# Fitting a helical minibinder to a bacterial PC4-domain protein

The target, a bacterial protein containing a transcriptional coactivator p15 (PC4) C-terminal domain, presents strands on which aromatic and aliphatic side chains lie among charged ones. A binder has to cover the nonpolar surface while leaving the neighboring charges and backbone groups with partners or access to water. The binding effects described here, like the structures, come from prediction rather than measurement.

Target sequence: MSAQLIFRDKYIYTNGAIREMVIWRLPDTDSERPHGLKYRLYYGHSDKCLVRYDNERGKGDHRHEGSQEAPYTFISVEQLIQDFKADIERLRGNQYE

Starting 80-residue binder: QRARRREMERRTYKIYLSTRQSAINLLRNPRITRASLEAFRGNVEFADEQARALRNARLIANAETLKGLLRRLERKLAAQ

Computed backbone of the complex, before any changes:
Amino acid sequence: MSAQLIFRDKYIYTNGAIREMVIWRLPDTDSERPHGLKYRLYYGHSDKCLVRYDNERGKGDHRHEGSQEAPYTFISVEQLIQDFKADIERLRGNQYE
Amino acid sequence: QRARRREMERRTYKIYLSTRQSAINLLRNPRITRASLEAFRGNVEFADEQARALRNARLIANAETLKGLLRRLERKLAAQ
């Protein structure tokens, strides 16, 4: 069985900023992904990441913001998306595009 | 099984809401790009695929609404 895409939401802001959310369910779990999900959530520009959540790089669930990098405690898909969107809201303030 | 199905239905509905808001944002902008349209198209296609896989009539109808919004955005891009 192959990985199943279970969430996809991409948006490009008028200033060129990218918000990308992609989540897969894997056929099996492993030590790196005990919850069985693989994901990449990215906000930034094509040449500069402002915040990223991923578990694709062999470090388990992980969060990057600027130069800071830390393990991320995965609870659920819904909480992951909420945490990511909250970071975007904070970085953007009240500006809309 | 039942809990997982309900979870997938909730996620698909949330994708619909997010995509509908994206359409509103794009329609409000004076100019949109091909890249923004293609990102939006991908969201619509995913929502439709999930709705049909779930065989959920309401989610399928939601996806049809998104397809109408996609056509409006295509016309907007073409008119720029």
């Amino acid at each position: 069985m192959s990985a199943q895409l279970i969430f996809r939401d991409k948006y490009i802001y008028t200033n060129g900023a990218i918000r990308e959310m992609v989540i897969w369910r894997l056929p099996d779990t492993d030590s790196e992904r005990p919850h069985g999900l693989k994901y990449r959530l990215y906000y930034g520009h094509s040449d500069k990441c402002l915040v990223r959540y991923d578990n694709e790089r062999g470090k388990g669930d992980h969060r990057h913001e600027g130069s800071q990098e830390a393990p991320y405690t995965f609870i659920s898909v819904e909480q992951l998306i909420q945490d990511f969107k909250a970071d975007i809201e904070r970085l953007r303030g009240n500006q809309y595009e | 099984q039942r809990a997982r199905r309900r979870e997938m239905e909730r996620r698909t509905y949330k994708i619909y809401l997010s995509t509908r808001q994206s359409a509103i944002n794009l329609l409000r902008n004076p100019r949109i790009t091909r890249a923004s349209l293609e990102a939006f198209r991908g969201n619509v296609e995913f929502a439709d695929e999930q709705a049909r896989a779930l065989r959920n009539a309401r989610l399928i109808a939601n996806a049809e609404t998104l397809k109408g919004l996609l056509r409006r955005l295509e016309r907007k891009l073409a008119a720029q």

Each step is compared with the working design, the best one up to that point.

## Step 1: S22→V

Binder S22, on helix 1, rests against target Y11. With valine, the modelled interface deteriorates sharply, and no reliable pose emerges. Losing the hydroxyl, adding a branched side chain, or both may be responsible.

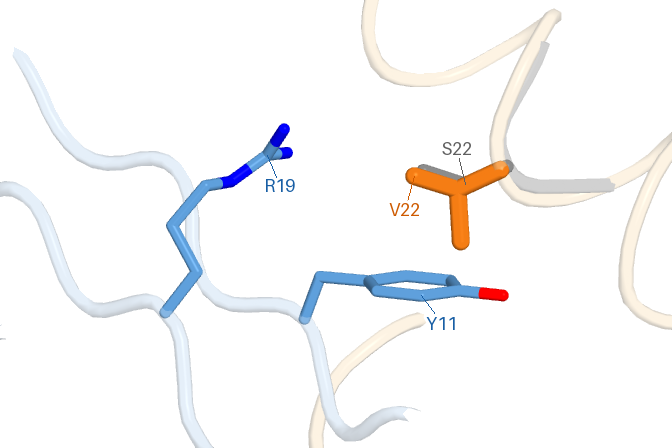
S22→V overlaid on the earlier pose, with the old side chain gray, the new one orange, and target Y11 and R19 blue. The close-ups each come from a single predicted structure, whose polar contacts are dashed; a bond that most other predictions lack is treated as absent in the text.

## Step 2: F46→A

On binder helix 2, F46 lies across target L5, I6, F7 and R8. Alanine is strongly disfavored by the calculation. The binder has no dependable placement, probably because a methyl group cannot cover the stretch of strand that the ring does.

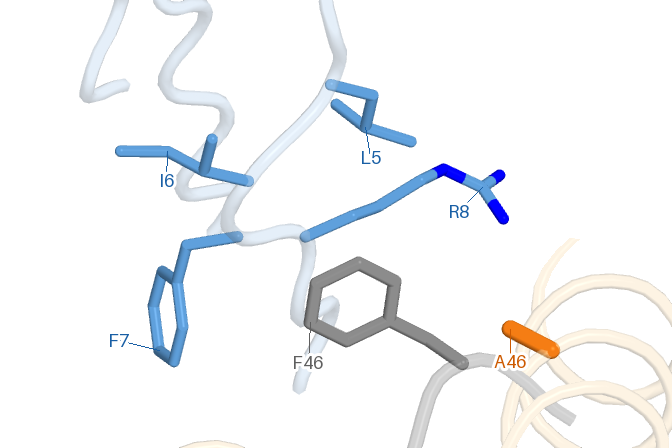
F46→A beside target L5, I6, F7 and R8.

## Step 3: S22→Y

Tyrosine replaces the binder serine next to target Y11. The modelled interface deteriorates greatly, leaving the pose uncertain. Tyrosine keeps a hydroxyl but carries it much farther out, on a ring that may not fit.

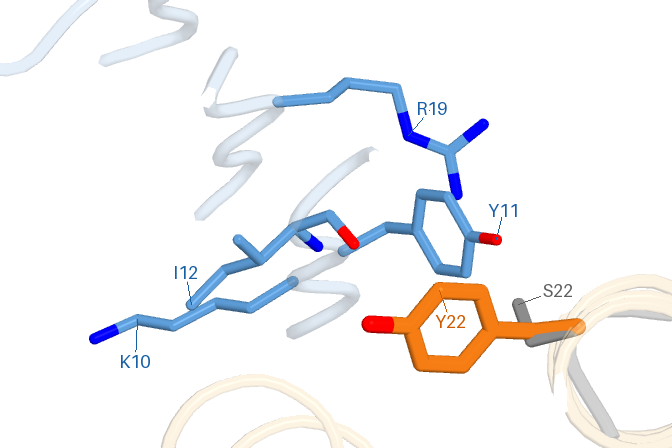
S22→Y on the earlier pose, with target K10, Y11, I12 and R19.

## Step 4: F46→N

An amide replaces the binder ring that covers target L5 through R8. The calculation heavily disfavors it and finds no convincing complex. Like alanine, asparagine presumably lacks the broad nonpolar face this patch needs.

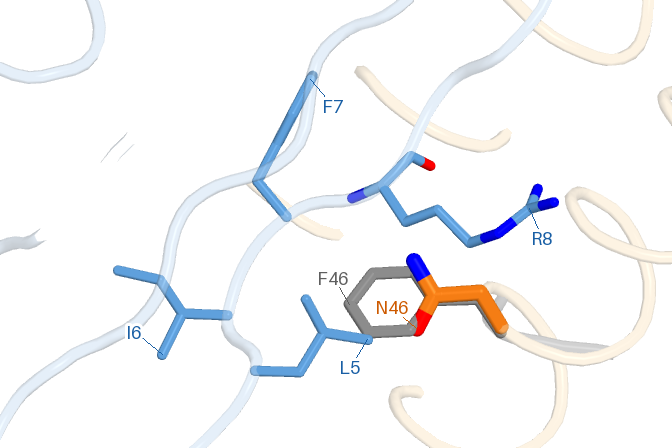
F46→N on the earlier pose, with target L5 through R8.

## Step 5: A35→W

Binder A35, on helix 2, only grazes target I12. With tryptophan the modelled interface is about the same, so alanine stays. The indole reaches target I18, H45 and S46, and binder S22 and L26 engage target I12. However, binder R11 loses target V77 and E78, so gains and losses may cancel.

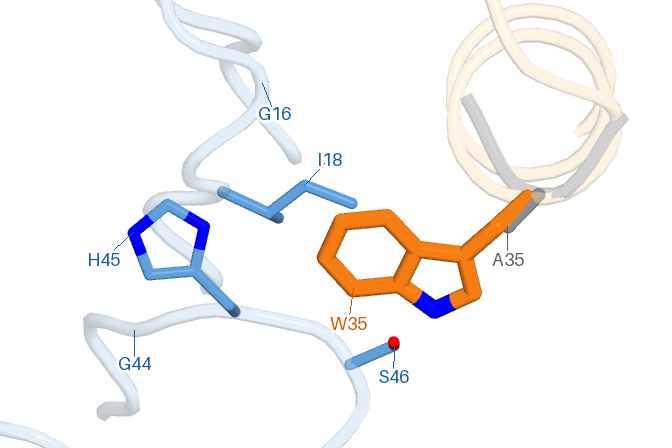
A35→W, with the old binder laid onto the new pose, near target I18, H45 and S46.

## Step 6: G42→R

G42 of binder helix 2 makes slight contact with target R8. Arginine is strongly disfavored, and the calculation cannot place the binder with confidence. Glycine probably lets the helix approach closely, whereas arginine adds bulk and a positive charge beside another.

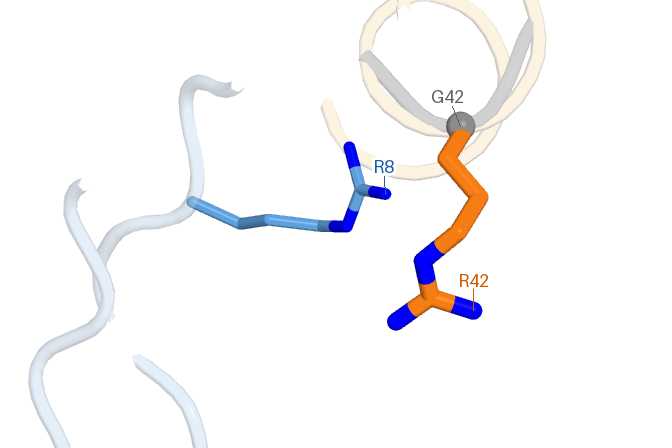
G42→R on the earlier pose, beside target R8.

## Step 7: N43→K

Binder N43, on helix 2, sits against target D9 and hydrogen-bonds to it and to the backbone of target K10. Lysine makes the modelled interface deteriorate severely, with no trustworthy pose. Although it could attract the aspartate, it likely cannot reproduce the short amide's hydrogen-bond geometry.

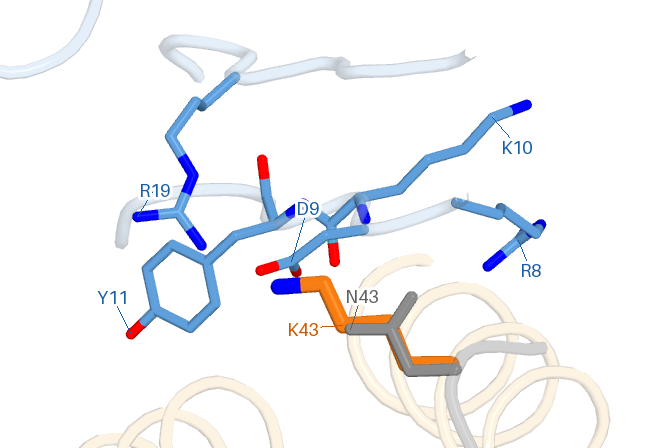
N43→K on the earlier pose, with target R8 through Y11 and R19.

## Step 8: K14→L

K14, on binder helix 1, has no consistent target partner. With leucine the modelled interface improves greatly, and the change enters the working design.

Leucine itself only brushes target F7, too little to explain the result. Elsewhere, binder E7 gains a salt bridge to target R25, binder R11 meets target I6, and binder S18 hydrogen-bonds to target K85. Binder E7 also escapes the like charge of target E78, while binder R11 gives up target V77 and E78. A nonpolar side chain here may let the whole helix settle more favorably.

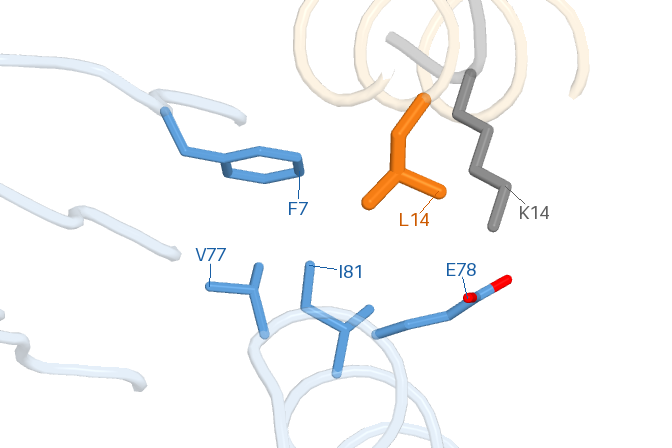
K14→L with target F7, V77, E78 and I81.

## Step 9: Q1→S

Q1, at the binder's N-terminus, makes no lasting target contact. Serine leaves the modelled interface essentially unchanged and is not kept. Binder N25 picks up target Y11, but the serine has no partner either, which probably explains the indifference.

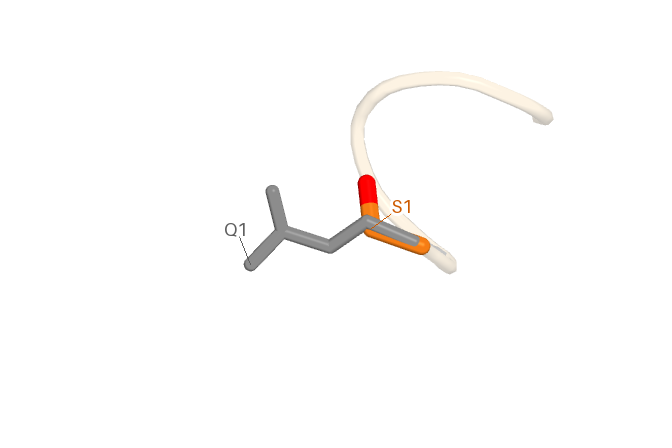
Q1→S, with no target residue close enough to draw.

## Step 10: S18→T

Binder S18, on helix 1, hydrogen-bonds to target D9 and K85. Threonine is favored by the calculation and joins L14 in the working design.

It loses the bond to target D9 but keeps the one to K85 and now also packs against that lysine. Binder R11 gains a hydrogen bond to the target I6 backbone, and binder N43 regains one to target D9. The extra methyl group plausibly adds packing while preserving a useful hydroxyl.

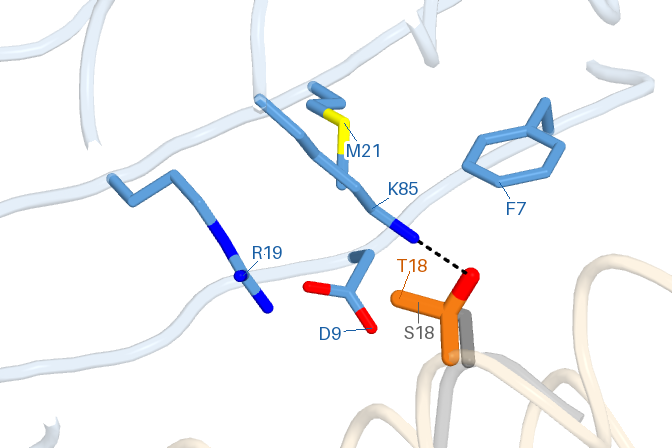
S18→T among target F7, D9, R19, M21 and K85.

## Step 11: A61→G

A61, on binder helix 3, has no regular contact with the target. The calculation is neutral toward glycine, and alanine remains. Glycine finds no partner either, and any added flexibility seems not to reach the interface.

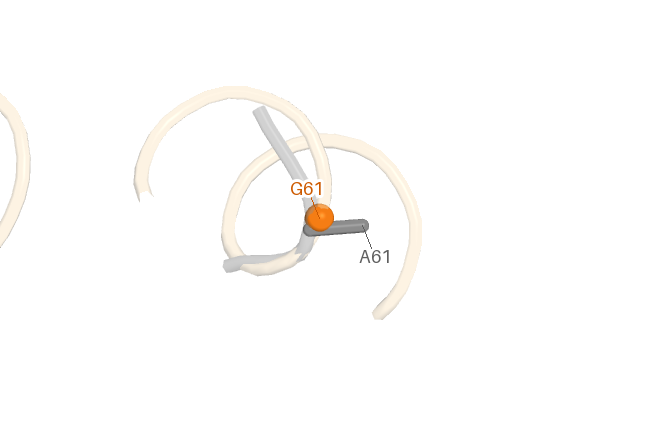
A61→G, with no target residue within drawing range.

## Step 12: A39→K

On binder helix 2, A39 nestles against target K10 and I12. The modelled interface deteriorates drastically with lysine, and no clear pose results. A long cation probably crowds this spot and may also repel target K10.

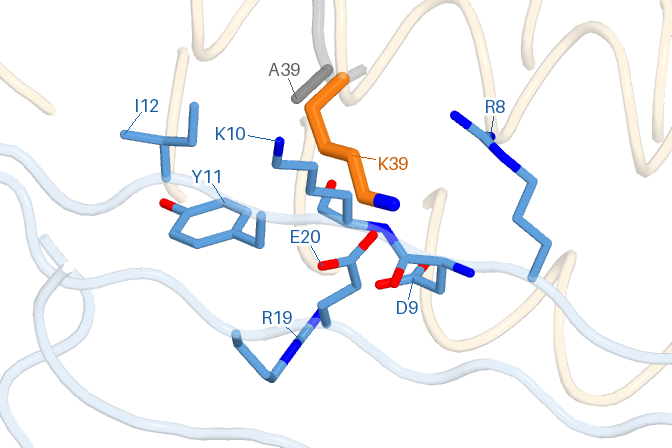
A39→K on the earlier pose, with target R8 through I12, R19 and E20.

## Step 13: E7→W

Binder E7, on helix 1, forms a salt bridge with target R25. Tryptophan is neither favored nor disfavored, so glutamate stays. The ring lies against target I6, binder T18 meets target D9, and binder R11 is no longer near the like charge of target R25. These shifts may offset the lost ion pair.

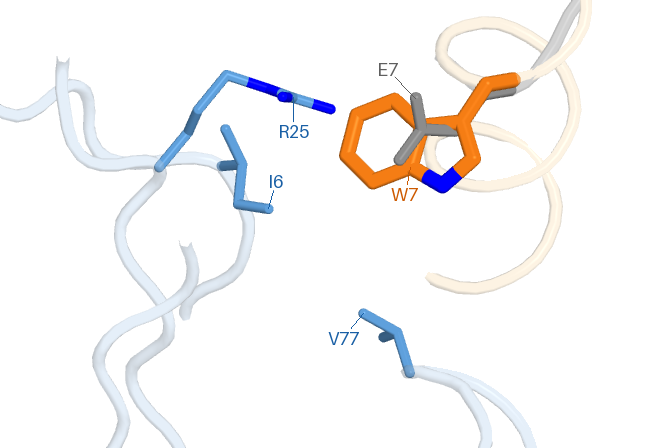
E7→W with target I6, R25 and V77.

## Step 14: S22→A

In the working design, binder S22 touches target Y11 and also hydrogen-bonds to target R19. Alanine is heavily disfavored by the calculation and yields no reliable pose. Since it adds no bulk, the missing hydroxyl is the likely cause.

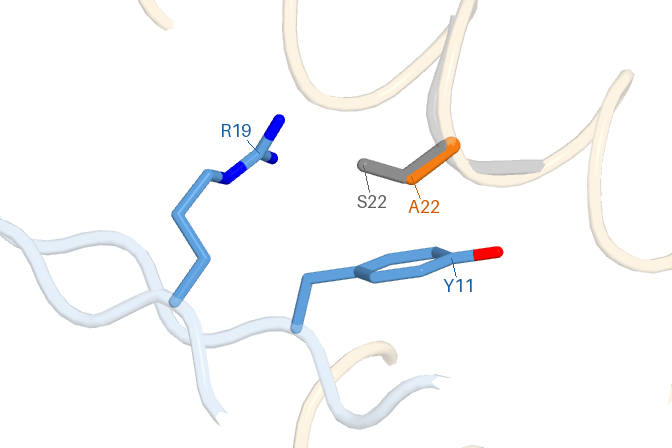
S22→A on the earlier pose, with target Y11 and R19.

## Step 15: N29→H

N29, in a binder loop, skims target Y11, T14 and E97. The modelled interface holds level with histidine, which is not adopted. Its ring rests on target T14 and E97, but these peripheral contacts apparently add little.

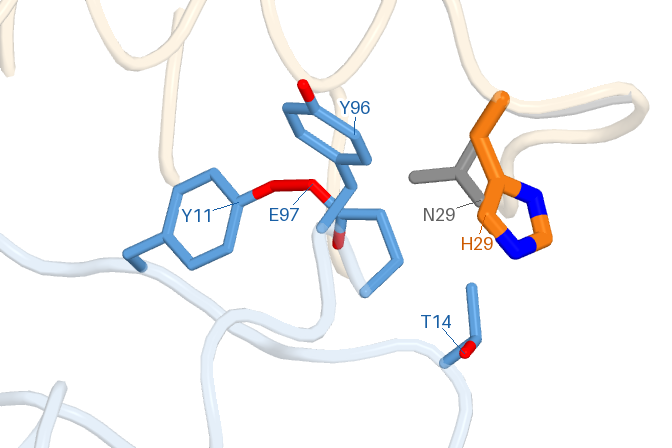
N29→H near target Y11, T14, Y96 and E97.

## Step 16: N25→W

Binder N25, on helix 1, leans on target Y96. Tryptophan brings a large deterioration of the modelled interface. The pose shifts and the indole has no steady partner. Binder R10 loses its salt bridge to target E78, and binder R11 loses its packing and backbone hydrogen bond at target I6. The ring may be too large for the earlier arrangement.

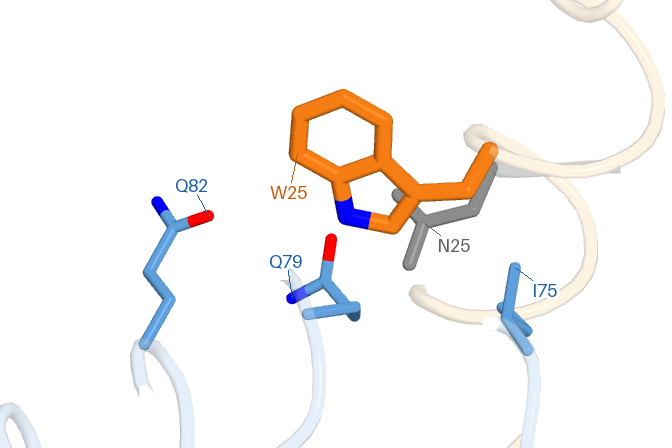
N25→W, with the old binder laid onto the new pose, near target I75, Q79 and Q82.

## Step 17: S22→R

Arginine replaces the binder serine that contacts target Y11 and R19. The calculation strongly disfavors it. In a shifted pose, arginine still touches target Y11 and pairs with D9, but sits near the positive R19. Binder R11 trades target I6 for E78, and binder L14 loses target F7. Bulk and repulsion seem to outweigh the new salt bridges.

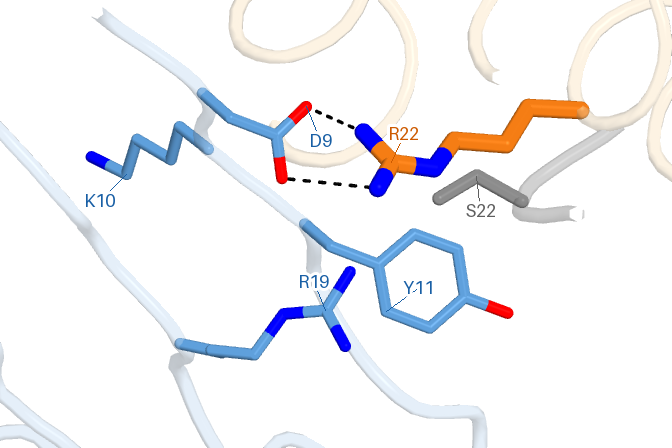
S22→R with target D9, K10, Y11 and R19.

## Step 18: N29→V

Valine replaces binder N29, the loop residue lightly touching target Y11, T14 and E97. The modelled interface is much as before, so asparagine is retained. Valine contacts target E97, again suggesting a tolerant edge position.

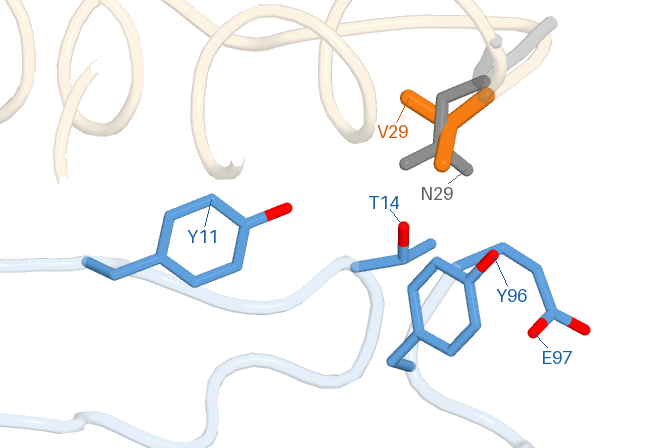
N29→V near target Y11, T14, Y96 and E97.

## Final design: K14→L + S18→T

The best design carries K14→L + S18→T. It is strongly favored over the start, and its interface is predicted with confidence.

Final sequence: QRARRREMERRTYLIYLTTRQSAINLLRNPRITRASLEAFRGNVEFADEQARALRNARLIANAETLKGLLRRLERKLAAQ

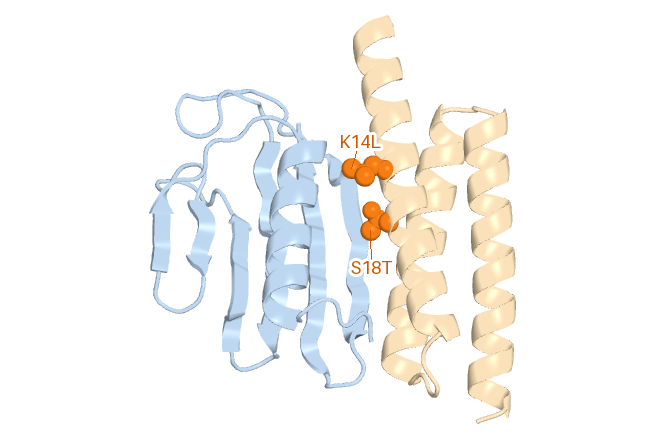
The final complex, with the target pale blue, the binder pale orange, and the side chains from K14→L + S18→T as orange spheres.

## What the predictions favor at this site

On binder helix 1, the predictions favor nonpolar side chains around target F7. Binder I15 touches that ring, and in the final model L14 packs against target F7, E78 and I81. Small hydroxyl residues suit the next turns: threonine at 18 for target K85, and serine at 22 for target Y11 and R19. Binder E7 and R10 add salt bridges to target R25 and E78, though the first is replaceable.

On helix 2, they favor small residues at 39 and 42, where the glycine backbone hydrogen-bonds to target R8. They also favor an amide at 43 for target D9 and the K10 backbone, and a broad nonpolar ring at 46 over target L5 through R8.

The calculations argue against long cations at binder positions 22, 39, 42 and 43, tryptophan at 25, a smaller residue at 46, and removing or displacing the hydroxyl at 22. The changes tried at 1, 7, 29, 35 and 61 bring no clear predicted gain, even when they add contacts.